User: A site with greasy patches, charged side chains and exposed strand backbone asks a binder to bury carbon without stranding polar groups. How does that play out on this AAA domain-containing protein from Streptomyces?

Target: MPGTPTAFDELLRETLPRRPYVIVCDEAQQYRRENFEFLRKLWDTCDPKPAIVFVGGREAYETLESDPALASRIYIRLEILAMTEDEVLKAVPDSHPVWRGVDEALLKRVDDQYALGSFRKWVRVTKHVLKGMEYFKADKVDDRVVGWALKRC

Starting minibinder, 73 residues: DVYVSHMPLNLEHLKEVLDKKMKESGGKEPPVISVFVEIEEEDEEDLTEEEKKEEDQLLISFVLANLMLRLSQ

The predicted pose of the binder on its target:
């Protein structure tokens, strides 16, 4: 488990002034106002400015929007529910190396038969594909591995 | 959880895209803080804590890859 925000806060303070990094904050619905205040102050004092990306469900979005001081600092707001078919073909190969170079027809098969653009389902099938690759001692994802993985979803 | 650029999957590209969007706004905009809204987790059963962490790591990778695609238009 990652440490508490306090431990990460101290690491961030020592690291960020020296590097232009991206900070990804997942499960943002769990963040308290004090964590947001820390991030605001950190942003204000850093040069160059880091990019901060909050990731979370609808509750995180509502939490961030309910605080006027924080909401005024949100620069880009995106709601991502599911990938379109085109997004699957373009983004899945960049999401995990196992899908790199895999035939588009096979990606479409996974998406049409199971995932339907869902991030959670793509993660689930990816886990089974990795296990199937190990089981069959395969070097690349093929129809056999995909079929095996889909049966376990 | 907070991740600092130790997830090398396209994080440098993400930074570039975000910096570009900030410059296109004329530099007068608030600091960059982006929000994703992700729909629902469903299977919380039958997974160990380590398996849940691995799923979350994979999930972040898929989400970030899609973010970069959408921001690149």
């Amino acid at each position: 488990m990652p440490g508490t925000p306090t431990a990460f806060d101290e690491l961030l303070r020592e690291t960020l002034p020296r590097r232009p990094y991206v900070i990804v904050c997942d499960e943002a619905q769990q963040y308290r106002r004090e964590n947001f205040e820390f991030l605001r102050k950190l942003w204000d004092t850093c040069d160059p400015k880091p990019a901060i990306v909050f990731v979370g469900g609808r509750e995180a979005y509502e939490t961030l929007e309910s605080d006027p001081a924080l909401a005024s600092r949100i620069y880009i707001r995106l709601e991502i529910l599911a990938m379109t078919e085109d997004e699957v073909l373009k983004a899945v190969p960049d999401s995990h190396p196992v899908w790199r170079g895999v035939d588009e027809a096979l990606l479409k098969r996974v998406d049409d038969q199971y995932a339907l653009g869902s991030f959670r389902k793509w993660v689930r099938v990816t886990k089974h594909v990795l296990k199937g690759m190990e089981y069959f001692k395969a070097d690349k994802v093929d129809d056999r591995v995909v079929g095996w993985a889909l049966k376990r979803c | 959880d907070v991740y600092v650029s130790h997830m090398p999957l396209n994080l440098e590209h993400l930074k570039e895209v975000l910096d570009k969007k900030m410059k296109e706004s004329g530099g007068k905009e608030p600091p960059v803080i982006s929000v994703f809204v992700e729909i629902e987790e469903e299977d919380e059963e039958d997974l160990t804590e380590e398996e849940k962490k691995e799923e979350d790591q994979l999930l972040i990778s898929f989400v970030l890859a899609n973010l970069m695609l959408r921001l690149s238009q």

Advisor: Every structure and outcome here comes from computation, with no affinity measured. At the start, the binder's first strand pairs with target V24 and D26, its first helix lies against target V22 and Y75, and its second helix covers target F119 and V123. Each variant mutates the binder and is compared with the working design, the best so far.

User: Does E to K at position 29 increase binding, decrease it or leave it unchanged?

Advisor: Predicted binding is unchanged. This loop residue trades packing on target Y75 for a hydrogen bond to the backbone of target S72, apparently an even exchange.

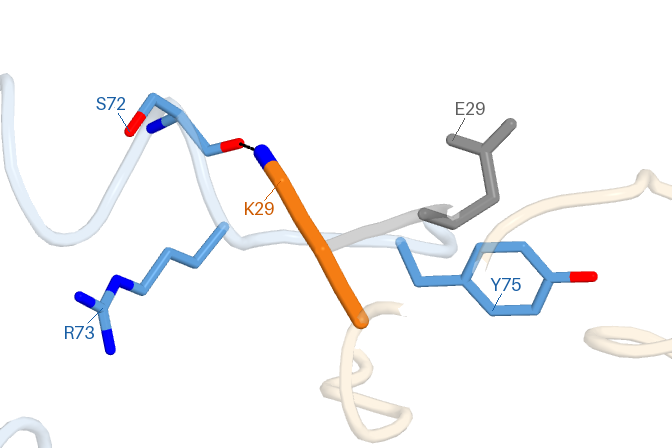
E to K at position 29 near target S72, R73 and Y75, with the old side chain gray, the new one orange and target residues blue. Throughout, dashed lines are the polar contacts of just the one model drawn; the text counts only contacts that most of the models share.

User: Does L to A at position 11 give a tighter hold?

Advisor: Seemingly not; the predicted grip stays similar. Both side chains only graze target V22 from the first helix, so there is probably little to lose.

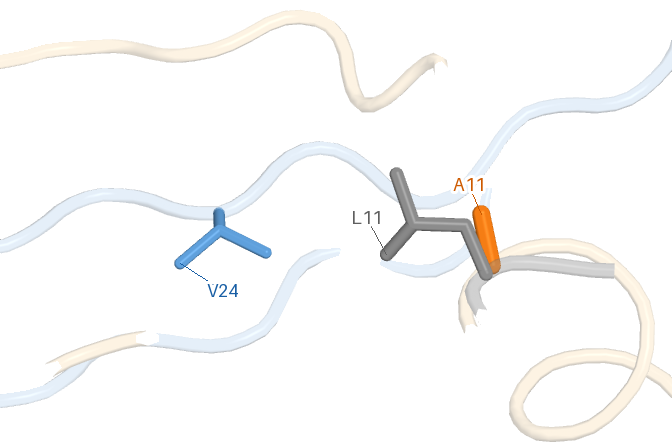
L to A at position 11, with target V24.

User: Is the target bound less tightly after K to A at position 15, S to E at 25 and E to K at 29?

Advisor: No, about equally tightly in the prediction. In the first helix, A15 keeps target Y21 and V22 but loses A51, while E25 hydrogen-bonds to target Y75 as serine does. K29 still packs on that ring.

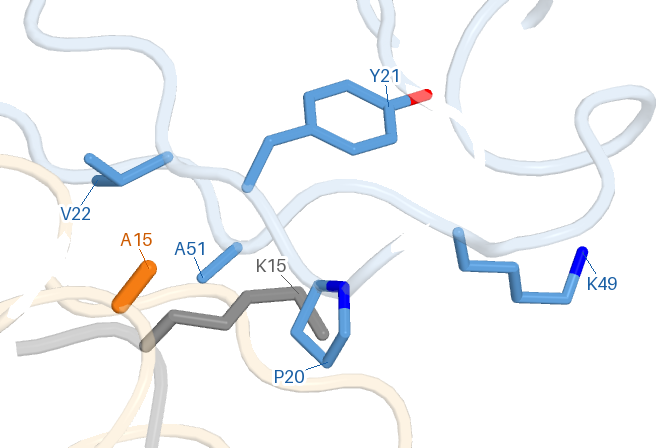
K to A at position 15, with target Y21, V22 and A51.

User: Would you expect E to F at position 41, L to F at 47 and L to Q at 69 to help engagement?

Advisor: No, they should hinder it greatly. Neither loop phenylalanine finds a firm contact, and Q69 in the second helix packs on target E87 and K90 just as leucine does. Exposed aromatic rings may be costly, but the contacts don't explain so large a drop.

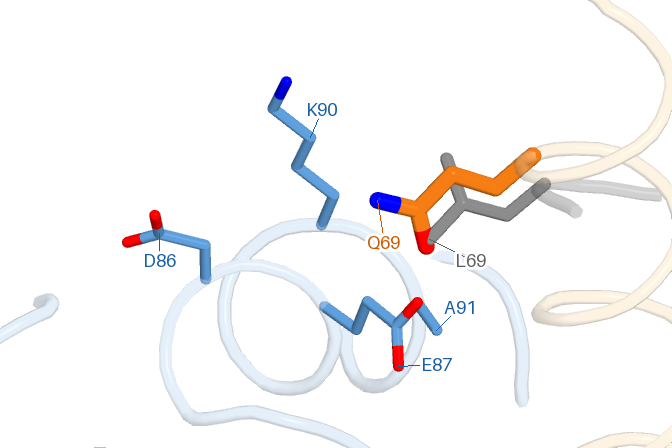
L to Q at position 69, with target E87 and K90.

User: Is H to N at position 6, with E to K at 29, an improvement?

Advisor: No; predicted binding is neither better nor worse. Loop position 6 has no steady contact either way, and K29 leaves target Y75 and merely brushes S72.

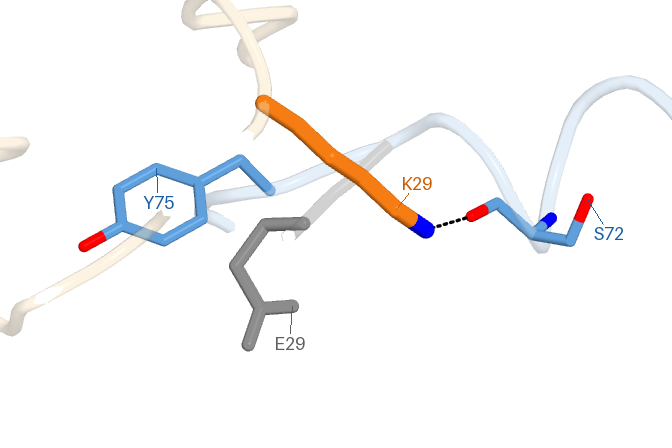
E to K at position 29, with target S72 and Y75.

User: How would you classify E to V at position 42?

Advisor: Unchanged, by prediction. The loop glutamate has no lasting partner, whereas valine leans on target R120. Covering a little of a flexible, charged side chain probably earns little.

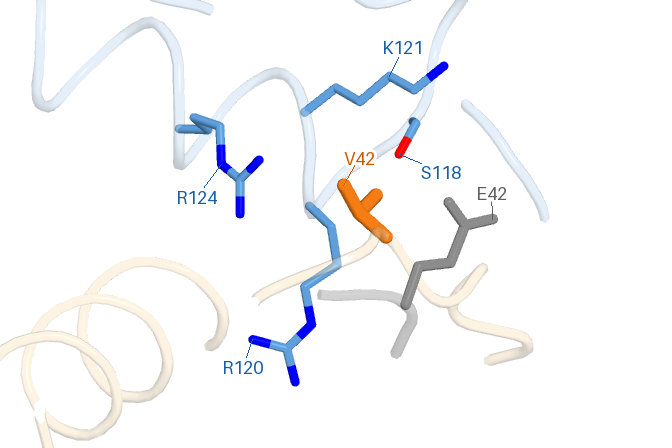
E to V at position 42, with target R120 and R124.

User: Does the variant with P to S at position 30 hold on more tightly?

Advisor: Seemingly not; its modelled grip is similar. This loop position shifts from target R73 to K49, swapping one long basic neighbor for another.

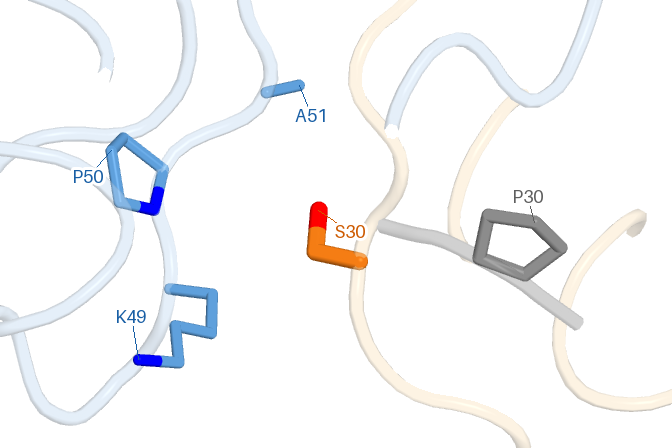
P to S at position 30, with the old binder laid onto the new pose near target K49, P50 and A51.

User: Will V to D at position 35, D to L at 43 and I to F at 60 loosen binding?

Advisor: Yes, predicted binding is far weaker, with no reliable pose. V35, in the second strand, starts beside target F54, I76 and L78, where a carboxylate would be poorly solvated. I60, in the second helix, packs on target D26 and V55, where a ring might crowd. Loop D43 only skims target R124. The blame can't be divided.

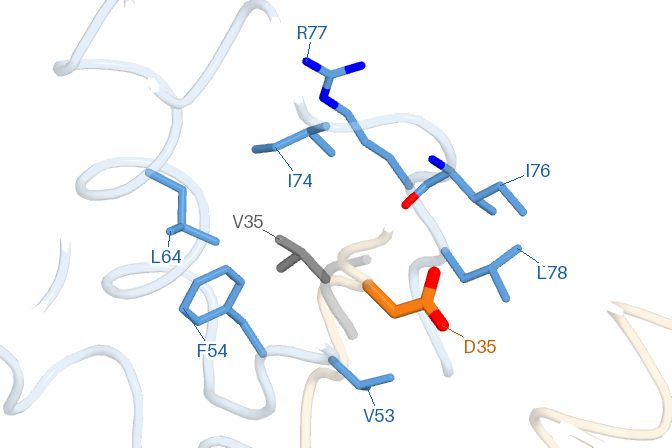
V to D at position 35, with target F54, I76 and L78.

User: Should K to A at position 15 help on its own?

Advisor: No, modelled engagement seems unaffected. Alanine again keeps target Y21 and V22 and loses A51, suggesting that lysine's length and charge are dispensable.

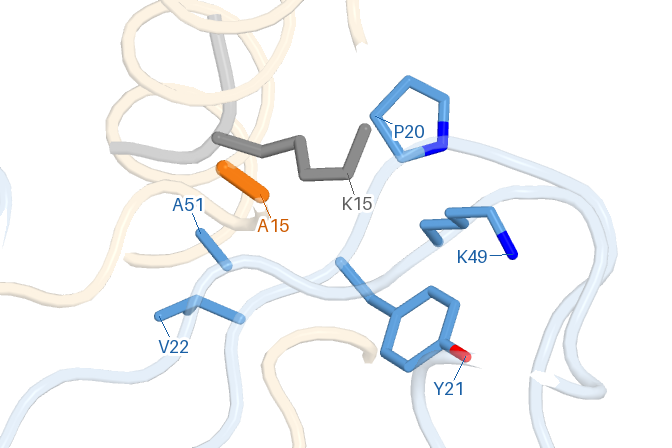
K to A at position 15, with target Y21, V22 and A51.

User: Do S to M at position 34 and E to W at 55 improve binding?

Advisor: No, it is predicted to be about the same. In the second strand, M34 reaches target Y61 and L64, and its backbone pairs with target I76 and L78 instead of I52. In the second helix, W55 adds packing on target R124 but forfeits the salt bridge to K127. Gains and losses may cancel.

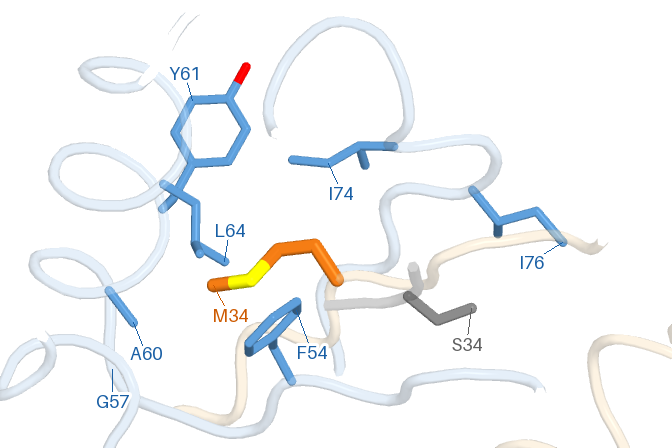
S to M at position 34, with target Y61, L64 and I76.

User: Classify E to F at position 51 together with R to A at 70.

Advisor: Predicted binding decreases sharply, and the binder has no dependable placement. Both lie in the second helix. E51 hardly reaches target K127, but R70 packs on target I80 and forms a salt bridge with E87. Alanine can supply neither contact, making it the likelier cause, though it isn't tested alone.

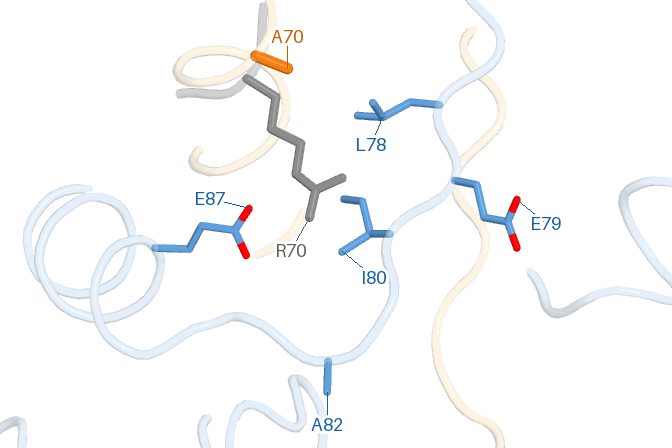
R to A at position 70, with target I80 and E87.

User: Is the hold tighter with D to N at position 1, N to A at 10 and M to S at 22?

Advisor: Seemingly not; the computed grip stays similar. N1 keeps the first strand's backbone bond to target D26 without setting acid beside acid. Loop position 10 loses a faint touch on target D94, and S22 in the first helix lets go of target Y75. Charge relief may offset lost packing.

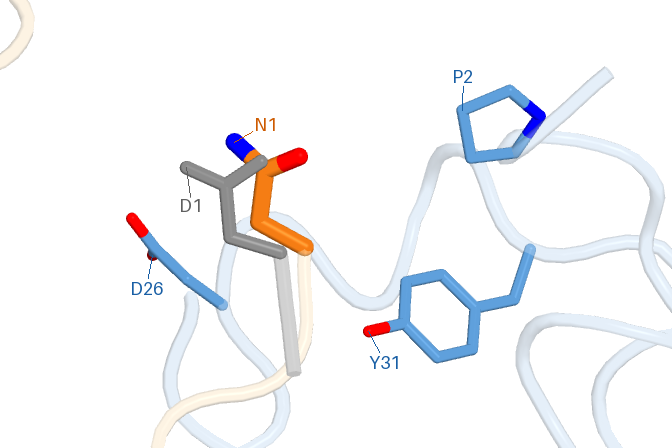
D to N at position 1, with target D26 and Y31.

User: Is binding less tight after H to R at position 13, P to S at 30 and I to V at 33?

Advisor: No, it is predicted to be tighter, and this becomes the working design. R13, in the first helix, forms a salt bridge with target D94, where histidine has no steady partner. S30 moves from target R73 to K49. In the second strand, the loosely touching I33 becomes a valine that pairs its backbone with target I52 and F54 and packs on V53 and I76. The smaller side chain may let the strand settle in. S30 alone is neutral, which points toward the other mutations without separating them.

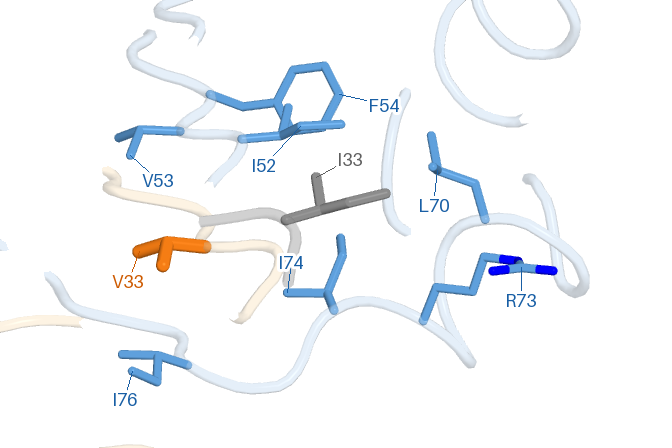
I to V at position 33, with target I52, V53, F54 and I76.

User: Would you expect P to M at position 31 and V to K at 32 to help?

Advisor: No, they should hinder engagement. P31, just before the second strand, loses its backbone bond to target I52 as methionine turns toward target W43 and R73. V32 packs on target I52, F54 and I74 and pairs with Y75 and I76, whereas lysine makes only glancing contacts. A charge in this greasy spot plausibly unseats the strand, though losing the rigid proline may contribute.

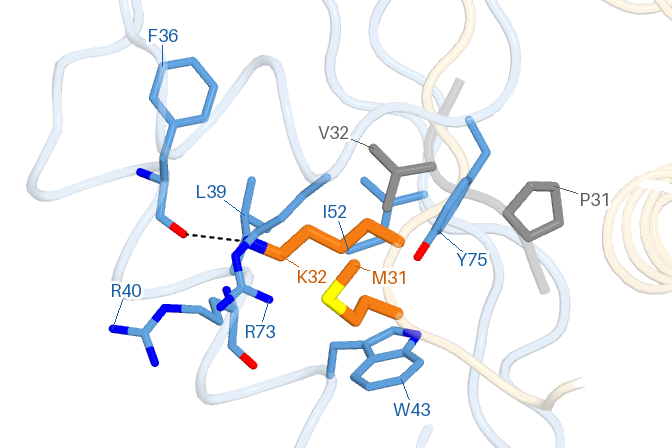
V to K at position 32 and P to M at 31, with target W43, I52, R73 and Y75.

User: Are L to R at position 9 and V to A at 35 an improvement?

Advisor: No, a predicted regression. Loop position 9 loses only a light touch on target D94 and S95. A35 keeps its backbone bond to target F54 but loses the one to G56, along with packing on I80. Valine's branched shape probably serves both strand geometry and burial, but its effect isn't isolated.

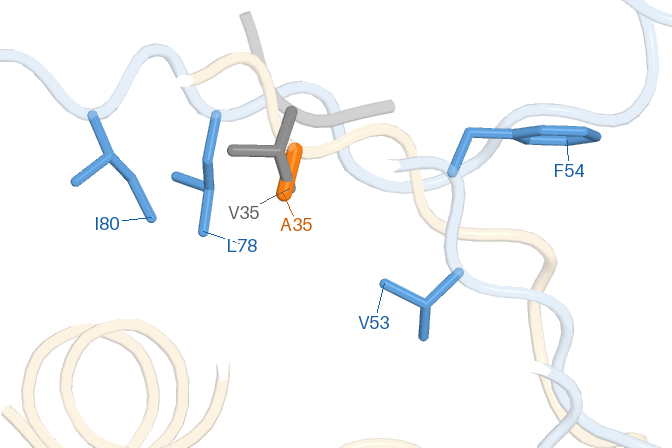
V to A at position 35, with target F54 and I80.

User: Which way does binding go with V to I at position 63 and N to M at 66?

Advisor: It increases in the prediction, and both mutations join the working design. The old residues, in the second helix, pack only on target F119. I63 adds target V55, while M66 spreads across target I80, M83, E87 and A91 and keeps F119. Larger nonpolar side chains appear to fill this hollow better, though their shares are unknown.

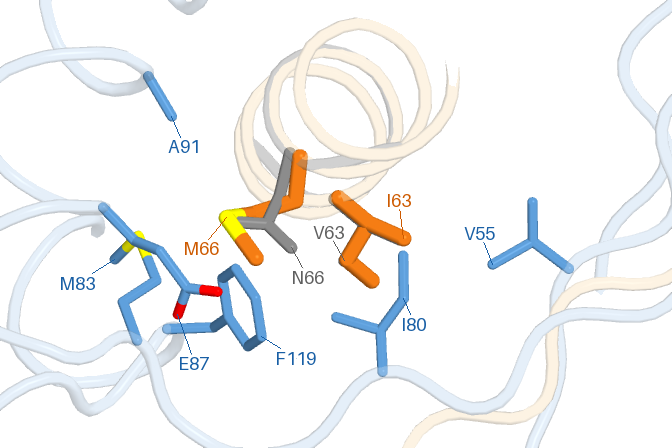
N to M at position 66 and V to I at 63, with target V55, I80, M83, A91 and F119.

User: Does S to E at position 25 now give a tighter hold?

Advisor: Seemingly yes, by prediction, so it is carried forward. Serine in the first helix packs on target Y75, but glutamate has no steady contact. Elsewhere, binder V32 gains target W43 and binder V35 gains target V55. The contacts don't clearly explain the benefit, and the earlier variant containing E25 is neutral, so context may matter.

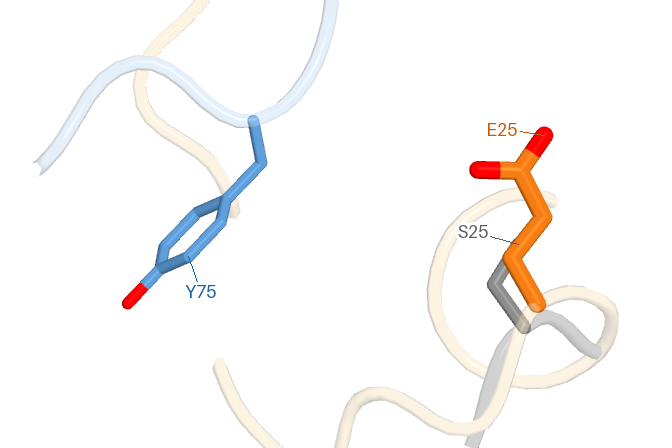
S to E at position 25, with target Y75.

User: Will the target be bound less tightly after Y to D at position 3, R to K at 13 and L to F at 59?

Advisor: Yes, far less tightly in the model. Y3 pairs with target V24 and hydrogen-bonds to D26. Aspartate loses both, perhaps repelled by that acid, and binder D1 comes unpaired too. K13 loses the salt bridge to target D94. F59, in the second helix, keeps target F119 but trades V123 for R120. Any of these could contribute.

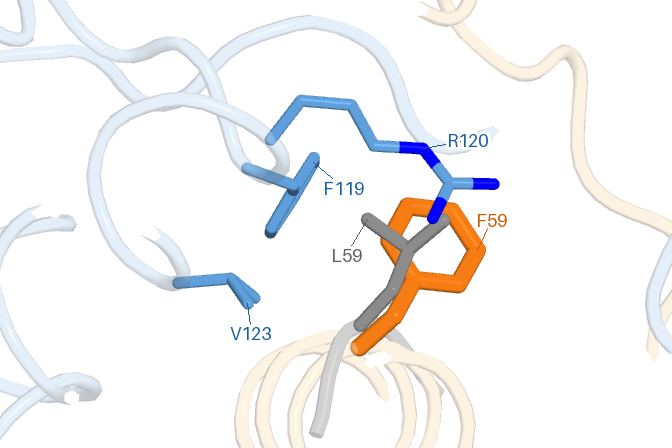
L to F at position 59, with target F119, R120 and V123.

User: Which design comes out best?

Advisor: The one carrying R13, E25, S30, V33, I63 and M66. It is predicted to bind far better than the start, with a confidently modelled interface.

Final design: DVYVSHMPLNLERLKEVLDKKMKEEGGKESPVVSVFVEIEEEDEEDLTEEEKKEEDQLLISFILAMLMLRLSQ

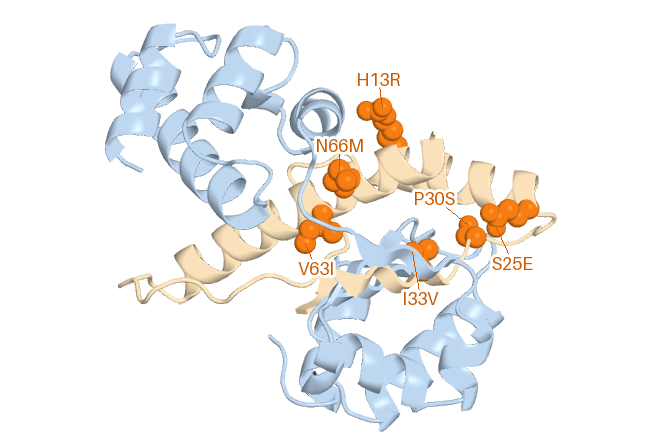
The final complex, with the target pale blue, the binder pale orange and side chains that differ from the start as orange spheres.

User: What does this target want from a binder?

Advisor: The predictions favor a strand at binder positions 32 to 37, paired with target I52 to G56 on one side and Y75 to I80 on the other, with compact, branched nonpolar residues at 32, 33 and 35. The first strand adds pairing with target V24 and D26, with tyrosine at binder position 3.

They also favor a greasy helix face, with binder L59, F62, I63 and M66 around target F119. Salt bridges border it, from binder R13 to target D94 and binder R70 to target E87. Binder positions 11, 15, 29 and 42 tolerate the substitutions tried.

The changes to avoid, all inferred from combined mutations, are charges at binder positions 3, 32 or 35, shrinking V35 or R70, and phenylalanines at positions that scarcely reach the target.